The target is a bacterial TldD/PmbA family protein.

Target sequence: MTALARNKINSLVRILKNKSSVEFKHDELYYQVFESSEGGYAINVYSSDARDEDGELIYSNMIDGGLCSGSARDAVTFML

Starting antibody Fv, numbered sequentially along each chain: VH: QVQLVQSGAELKKPGSSVKVSCKASGYDFTSHGINWVKQAPGQGLEWIGRIDPEIGEAHYNQDFKDKATLTVDKSTNTAYMELSSLRSEDTAVYYCARRIRPGGLDWGQGTLVTVSS VL: DIQMTQSPSTLSASVGDRVTITCKASENIYNRLSWYQQKPGKAPKLLIYGASSLQTGVPSRFSGSGSGTDFTLTISSLQPDDFATYYCGQAFTPSVTFGQGTKVEVK

Here is the predicted structure of the unmutated complex.
Amino acid sequence: MTALARNKINSLVRILKNKSSVEFKHDELYYQVFESSEGGYAINVYSSDARDEDGELIYSNMIDGGLCSGSARDAVTFML
Amino acid sequence: QVQLVQSGAELKKPGSSVKVSCKASGYDFTSHGINWVKQAPGQGLEWIGRIDPEIGEAHYNQDFKDKATLTVDKSTNTAYMELSSLRSEDTAVYYCARRIRPGGLDWGQGTLVTVSS
Amino acid sequence: DIQMTQSPSTLSASVGDRVTITCKASENIYNRLSWYQQKPGKAPKLLIYGASSLQTGVPSRFSGSGSGTDFTLTISSLQPDDFATYYCGQAFTPSVTFGQGTKVEVK
């Protein structure tokens, strides 16, 4: 049964739509999904949730990323 | 060890359908998207679509949205691709592949589908 | 969709040659570029991911470079096992795309 996983994805999509960004953990990686200034969504994937002095995820821990011109749901899911 | 093992070769008549299976082992099936790729004889690689195994939702290449249907069975760790209304141009090897970081694919062995009258 | 253009389409080479294959993306994909090797009757095999990272078990004569839109796969000294077709690919966007392939064949 995928109800719990589907509910988690639905919650992330709702947060992204309402707050223009969402962060979550999946398979020991840390995802940051946010509305791009040029439209659509940007996705950053980090190996750690460590943050710098400004509270930002540390760029050198970024191991993957993507761009999505589609829906918020596509932006949350396509890189999983 | 990670493996994607696909079903055997298929010989089909025009107008019929085919369902290719892709059984995963050696990793958490629900943690990685499953992609499907077409390679016609002597041709390059063409992406068909992707399915999220946890929730069973698929995203398709526009060129294949009326041709292919992607599904999963989480209880058997198996992904499926069904091709409908087969025509001779559907003759190809079809691959399943899982996404790995960053953005790479790890491929099954392929399934030859031959459509002949 | 991001178009991936490889060159050359076919390359004739001898054992020991330095082989260079290029891949150009129609949009900036940063370093999210992979290279695959495919031999007749076999599935593609991942060689390089993240533009320059060597997949486990791949010989060190293979290397990748580039970022943004321009990428290069290099085989420093071609071996008999390296005659094959090579593809670049990207999964930076939801629609996965591949280059058309480069066949490396015996001169």

All structures and binding effects described here were predicted by computer, not measured in a lab.

The first mutant was heavy-chain G33N, in CDR-H1, where the glycine made a backbone-to-backbone hydrogen bond with target L80. It was predicted to bind far more tightly and became the running best. The asparagine kept that bond and added hydrogen bonds to the backbone of target T77, F78 and L80. Its small amide probably suits the exposed backbone where the target's last helix ends, which glycine had no side chain to reach.

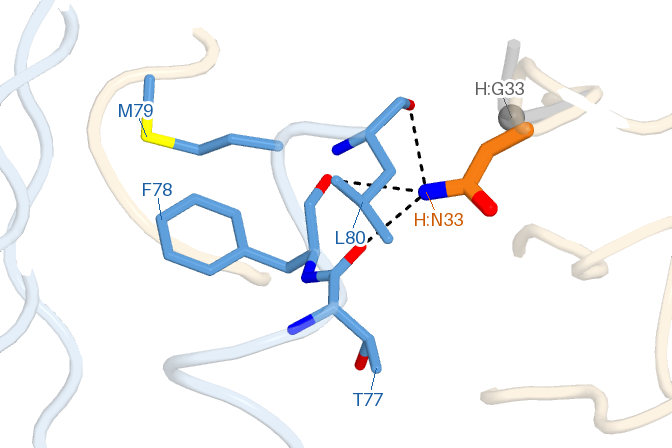
Heavy-chain G33N beside target T77, F78, M79 and L80, with the old residue in gray, the new one in orange and the target in blue. The close-ups each come from a single predicted structure, whose polar contacts are dashed; a bond that most other predictions lack is treated as absent in the text.

Next came heavy-chain D52T + light-chain S53N + light-chain F92M. D52 had grazed target I9, S53 had no lasting contact, and F92, in CDR-L3, lay against target G65, G66 and L67, pairing backbones with L67. Predicted binding improved, and all three mutations were carried forward. M92 kept the pairing and the packing on G66 and L67, T52 brushed target T77 and L80, and N53 stayed clear. A flexible methionine may fit this strand well, though no mutation was tested alone.

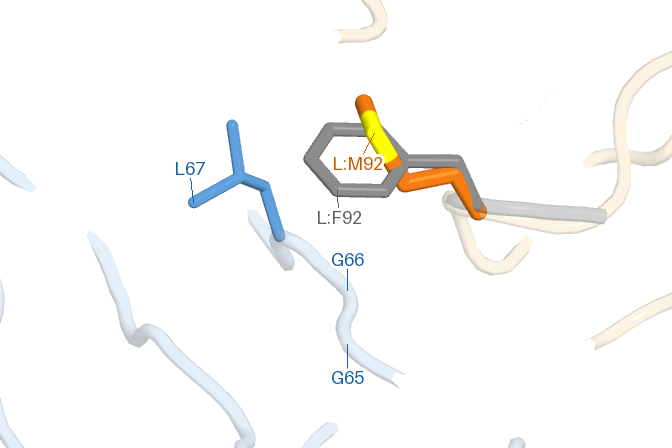
Light-chain F92M against target G65, G66 and L67.

Heavy-chain N33L replaced the asparagine bonded to the backbone of target T77, F78 and L80. This was a much poorer predicted binder than the running best. The leucine rested on target F78, but the position's hydrogen bonds were gone. Since the two side chains are similar in size, the amide's polarity was probably what mattered.

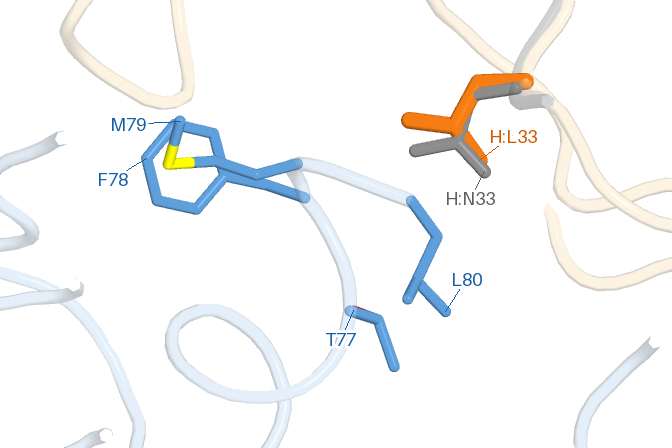
Heavy-chain N33L with target T77, F78, M79 and L80.

Heavy-chain P102S changed a CDR-H3 proline that sat against target D64. Predicted binding was reduced. The serine hardly reached D64, and farther away heavy-chain R50 lost its salt bridge to target D74. Proline's ring may both supply packing and hold the loop in shape.

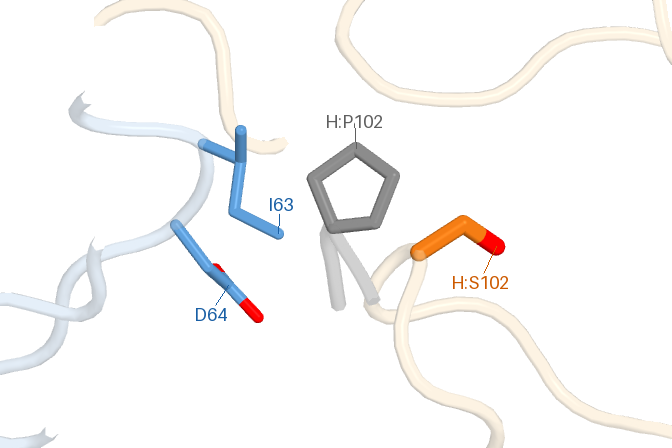
Heavy-chain P102S near target I63 and D64.

In CDR-H1, heavy-chain S31L altered a serine that touched target D27 and hydrogen-bonded to target H26 through its backbone. Predicted binding was essentially unchanged, and the serine stayed. The leucine kept both interactions and reached target M1 and A3. Those gains may have been offset, since heavy-chain I55 left target A5 and heavy-chain K74 lost its hydrogen bond to target T2.

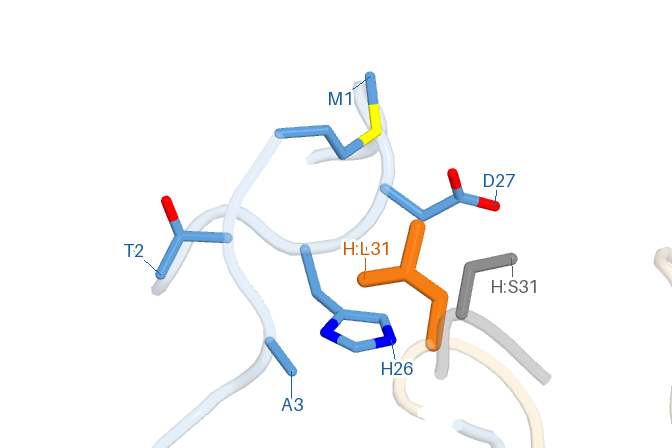
Heavy-chain S31L among target M1, T2, A3, H26 and D27.

Heavy-chain N33W + light-chain R32K changed the asparagine at the target's helix end and a CDR-L1 arginine lying against target D64. The pair was predicted to bind far more weakly. No reliable pose emerged, so new contacts could not be read. Tryptophan is bulky and cannot reproduce the amide's bonding, but the lysine may have contributed too.

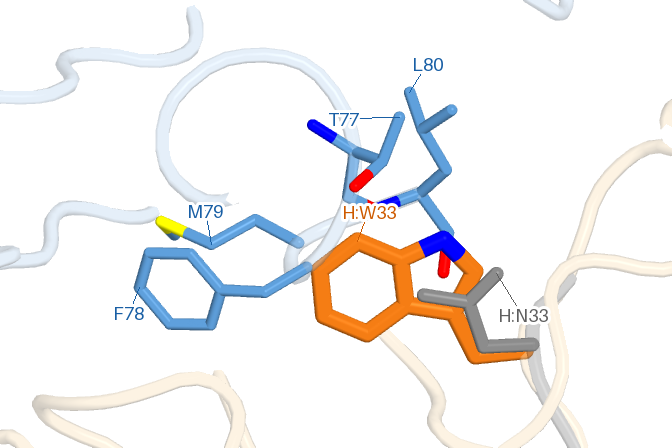
Heavy-chain N33W laid onto the running best's pose, beside target T77, F78, M79 and L80.

Heavy-chain N33F + light-chain P94D replaced the same asparagine along with a CDR-L3 proline nestled against target C68 and F78. Predicted binding fell sharply. The antibody shifted, leaving F33 only skimming target G65 and D94 skimming target Y59. Losing polar bonds at one site while putting a charge on a nonpolar patch at the other plausibly dislodged it.

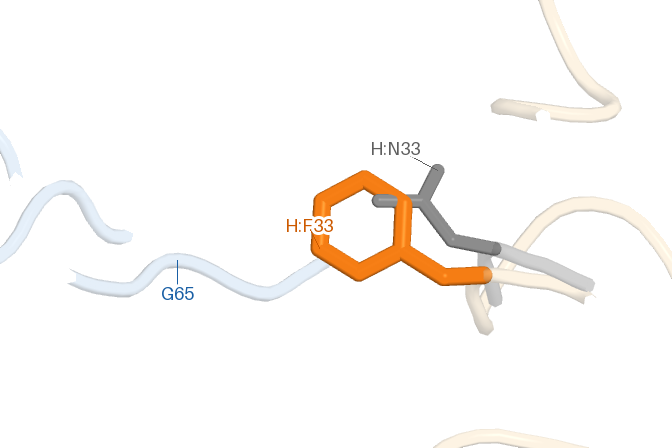
Heavy-chain N33F near target G65, with the previous binder laid onto the new pose.

The next mutant was heavy-chain S31P + T52I + E57K. S31 had contacted target H26 and D27, T52 lightly touched target T77 and L80, and E57, in CDR-H2, formed a salt bridge with target R73. It was a far poorer predicted binder, with no dependable pose. Lysine could repel R73 and proline could distort CDR-H1, but their effects could not be separated from the isoleucine's.

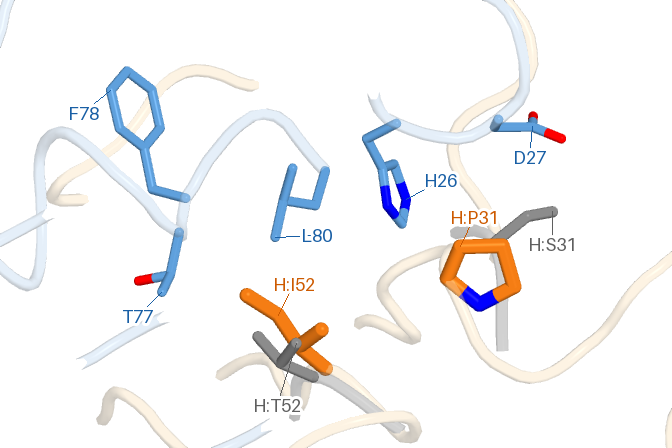
Heavy-chain S31P + T52I laid onto the running best's pose, with target H26, D27, T77, F78 and L80.

Heavy-chain E54F + light-chain T93F put aromatic rings in place of a glutamate resting on target A5 and a threonine just brushing target L67 and F78. Predicted binding was greatly reduced. The antibody docked differently, with F54 on target E38 and L67, and F93 on target Y59 and I63, pairing backbones with I63. One or both rings may have been too large for the original arrangement.

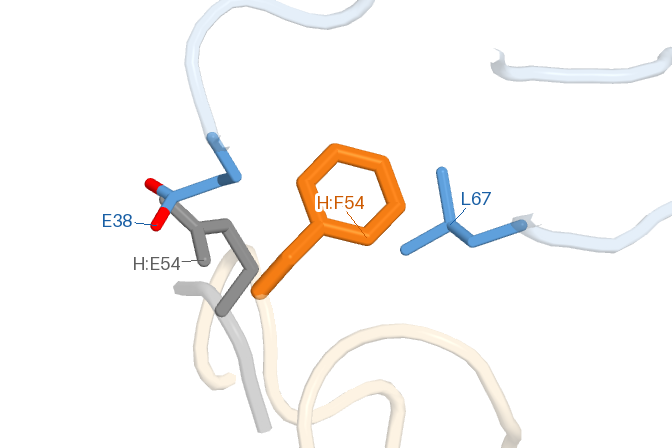
Heavy-chain E54F by target E38 and L67, with the previous binder laid onto the new pose.

Heavy-chain I55Y + heavy-chain I100D + light-chain R32P touched three loops. I55 had packed against A5, R6 and I9 on the target's first helix, its backbone hydrogen-bonding to R6. I100 grazed target D64, and R32 lay against it. This mutant was predicted to bind much more weakly, and its placement was uncertain. An added acid and a lost arginine beside D64 could both be unfavorable, and tyrosine may have crowded the helix.

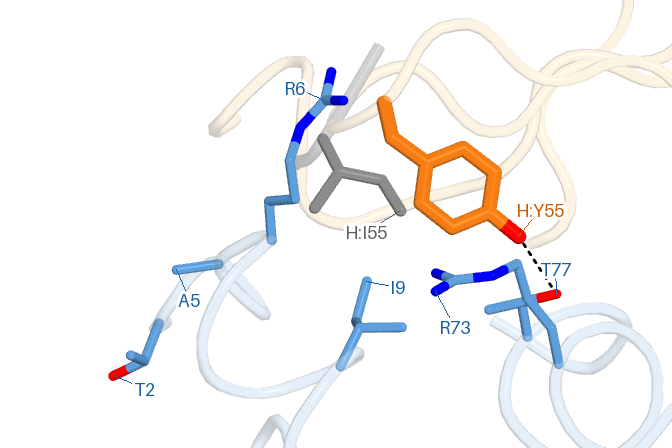
Heavy-chain I55Y with target T2, A5, R6, I9, R73 and T77.

Heavy-chain E54D + I100R shortened the glutamate on target A5 and placed a positive charge where isoleucine had grazed target D64. The result was a better predicted binder and the new running best. D54 only brushed target T2 and A5, and R100 hardly touched D64. Heavy-chain P102 gained packing on target I63, while heavy-chain R99 lost its salt bridge to D64. These contacts do not explain the gain, though longer-range attraction between R100 and the acidic surface is possible.

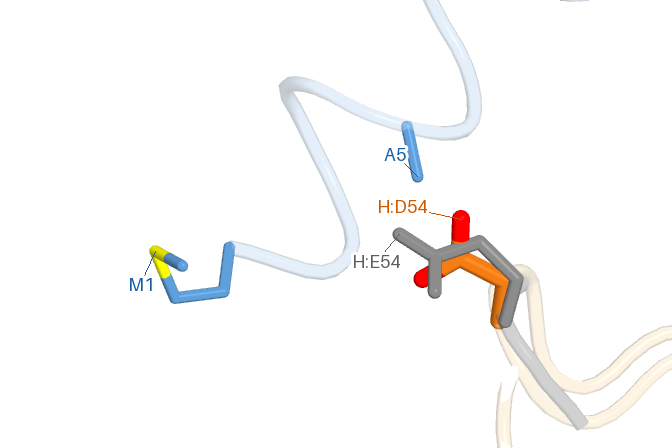
Heavy-chain E54D near target M1 and A5.

Heavy-chain R50W + D54H + I55L reworked CDR-H2. R50 had formed a salt bridge with target D74 and leaned on F78, D54 skimmed target T2 and A5, and I55 covered target A5, R6 and I9. Predicted binding was reduced. W50 lay on target T77 and F78, H54 reached target A3 and L4 and bonded to the L4 backbone, and L55 kept R6 and I9 but not A5. The new contacts apparently did not make up for losses that included the D74 salt bridge.

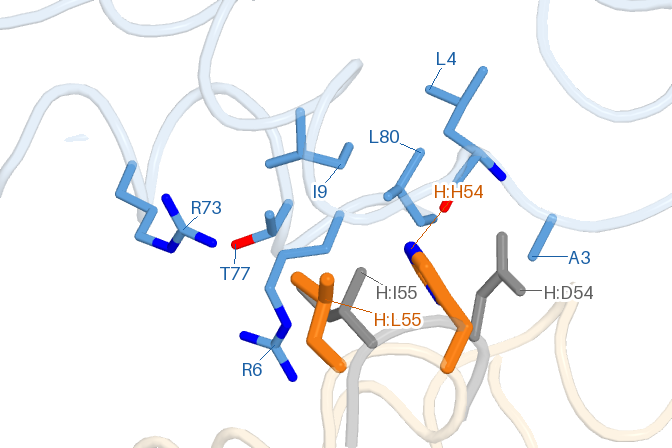
Heavy-chain I55L + D54H among target A3, L4, R6, I9, R73, T77 and L80.

Heavy-chain S31L was then tried on the updated running best, whose serine still contacted target H26 and D27. This time it was predicted to bind far more weakly. The leucine kept those contacts without reaching target M1 or A3, while heavy-chain I55 left target A5 and heavy-chain R101 lost its hydrogen bond to target Y31. Leucine seemed to carry a cost in both backgrounds, here with little new packing to offset it.

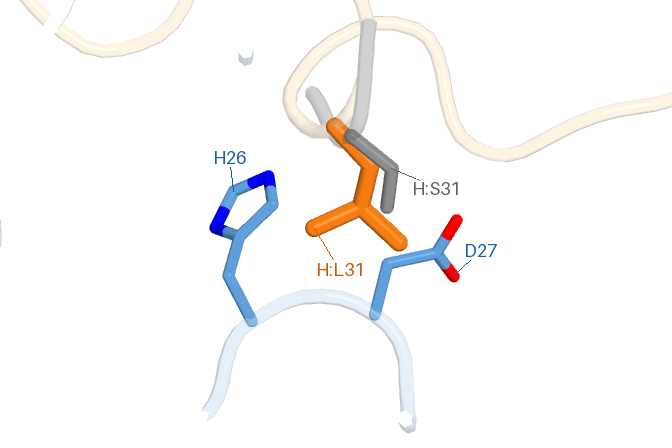
Heavy-chain S31L beside target H26 and D27.

Heavy-chain R100E + heavy-chain G103S + light-chain P94K changed two CDR-H3 residues at the fringe of target D64, plus the proline on target C68 and F78. Predicted binding dropped steeply. E100 made no lasting contact, and S103 remained marginal. K94 kept the packing and formed a salt bridge with target D74, but heavy-chain H59 lost its hydrogen bond to that residue. The lysine may merely have displaced an existing partner, while the glutamate brought negative charge toward D64.

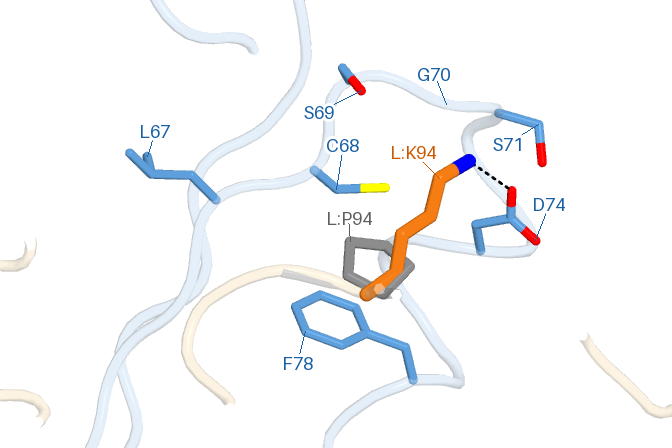
Light-chain P94K with target L67, C68, D74 and F78 and their neighbors.

Heavy-chain R50M + heavy-chain I55W + light-chain R32T replaced the arginine paired with target D74, the isoleucine on the target's first helix, and an arginine now touching target G65 and bonded to its backbone. This was a much poorer predicted binder. M50 kept target F78 but could not form the salt bridge. W55 touched target R6, I9 and T77 without the backbone bond to R6, and T32 only grazed target D64 and G65. Each site gave up a polar interaction, which likely added up.

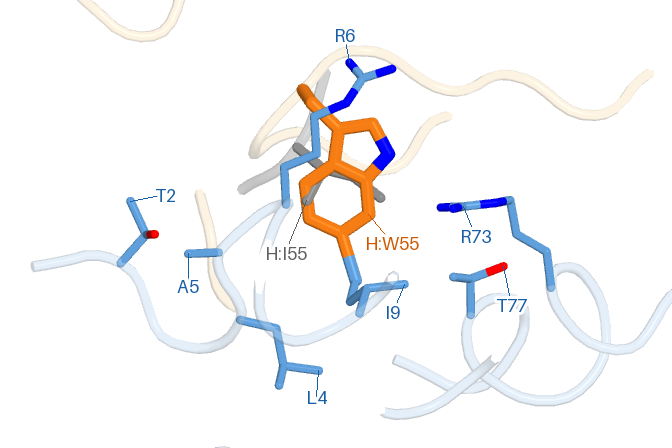
Heavy-chain I55W among target A5, R6, I9 and T77 and nearby residues.

Heavy-chain S31H + heavy-chain I55Q + light-chain M92T altered the serine at target H26 and D27, the isoleucine on target A5, R6 and I9, and the methionine along target G66 and L67. Predicted binding was greatly reduced, and no trustworthy pose was found. Trading two nonpolar packing residues for polar ones may have loosened both sites, though the histidine could also have mattered.

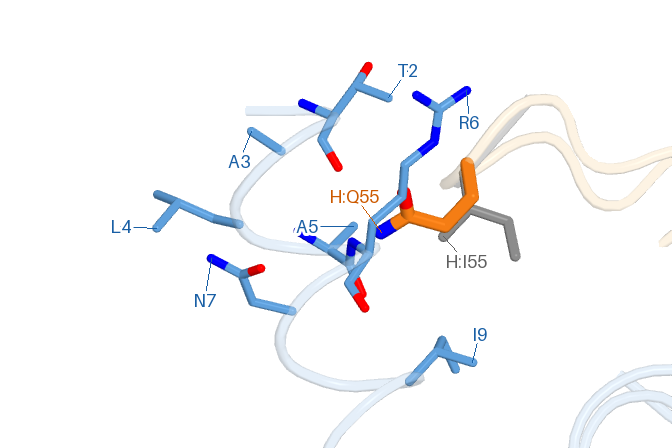
Heavy-chain I55Q laid onto the running best's pose, beside target A5, R6 and I9 and their neighbors.

The best design overall carried heavy-chain G33N + D52T + E54D + I100R and light-chain S53N + F92M. It was a far better predicted binder than the starting antibody, with a confidently modelled interface.

Final sequence: VH: QVQLVQSGAELKKPGSSVKVSCKASGYDFTSHNINWVKQAPGQGLEWIGRITPDIGEAHYNQDFKDKATLTVDKSTNTAYMELSSLRSEDTAVYYCARRRRPGGLDWGQGTLVTVSS VL: DIQMTQSPSTLSASVGDRVTITCKASENIYNRLSWYQQKPGKAPKLLIYGASNLQTGVPSRFSGSGSGTDFTLTISSLQPDDFATYYCGQAMTPSVTFGQGTKVEVK

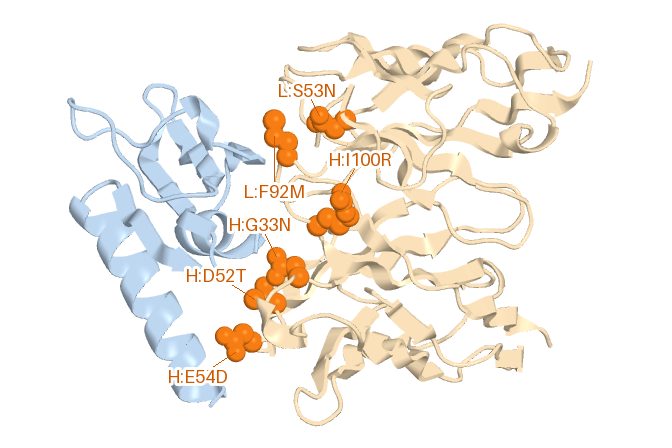
The final complex, with the target in pale blue, the binder in pale orange and side chains that differ from the start as orange spheres.

Above all, the predictions favor asparagine at heavy-chain 33, hydrogen-bonding to the backbone of target T77, F78 and L80. Around it, they favor complementary charges: heavy-chain R50 at target D74, E57 at target R73, and R101 at target D27, where the arginine also reaches L29 and Y31. Heavy-chain H59 and K74 add hydrogen bonds to target D74 and T2, and light-chain R32 bonds to the backbone of target G65.

For packing, they favor nonpolar side chains of moderate size: heavy-chain I55 on the target's first helix, heavy-chain P102 by target I63, light-chain M92 along target G66 and L67, and light-chain P94 on target C68 and F78. A small serine suits heavy-chain 31. They disfavor hydrophobic replacements for heavy-chain N33 and, less certainly because these came in combinations, aromatic bulk in CDR-H2, acids near target D64 and charges at light-chain 94.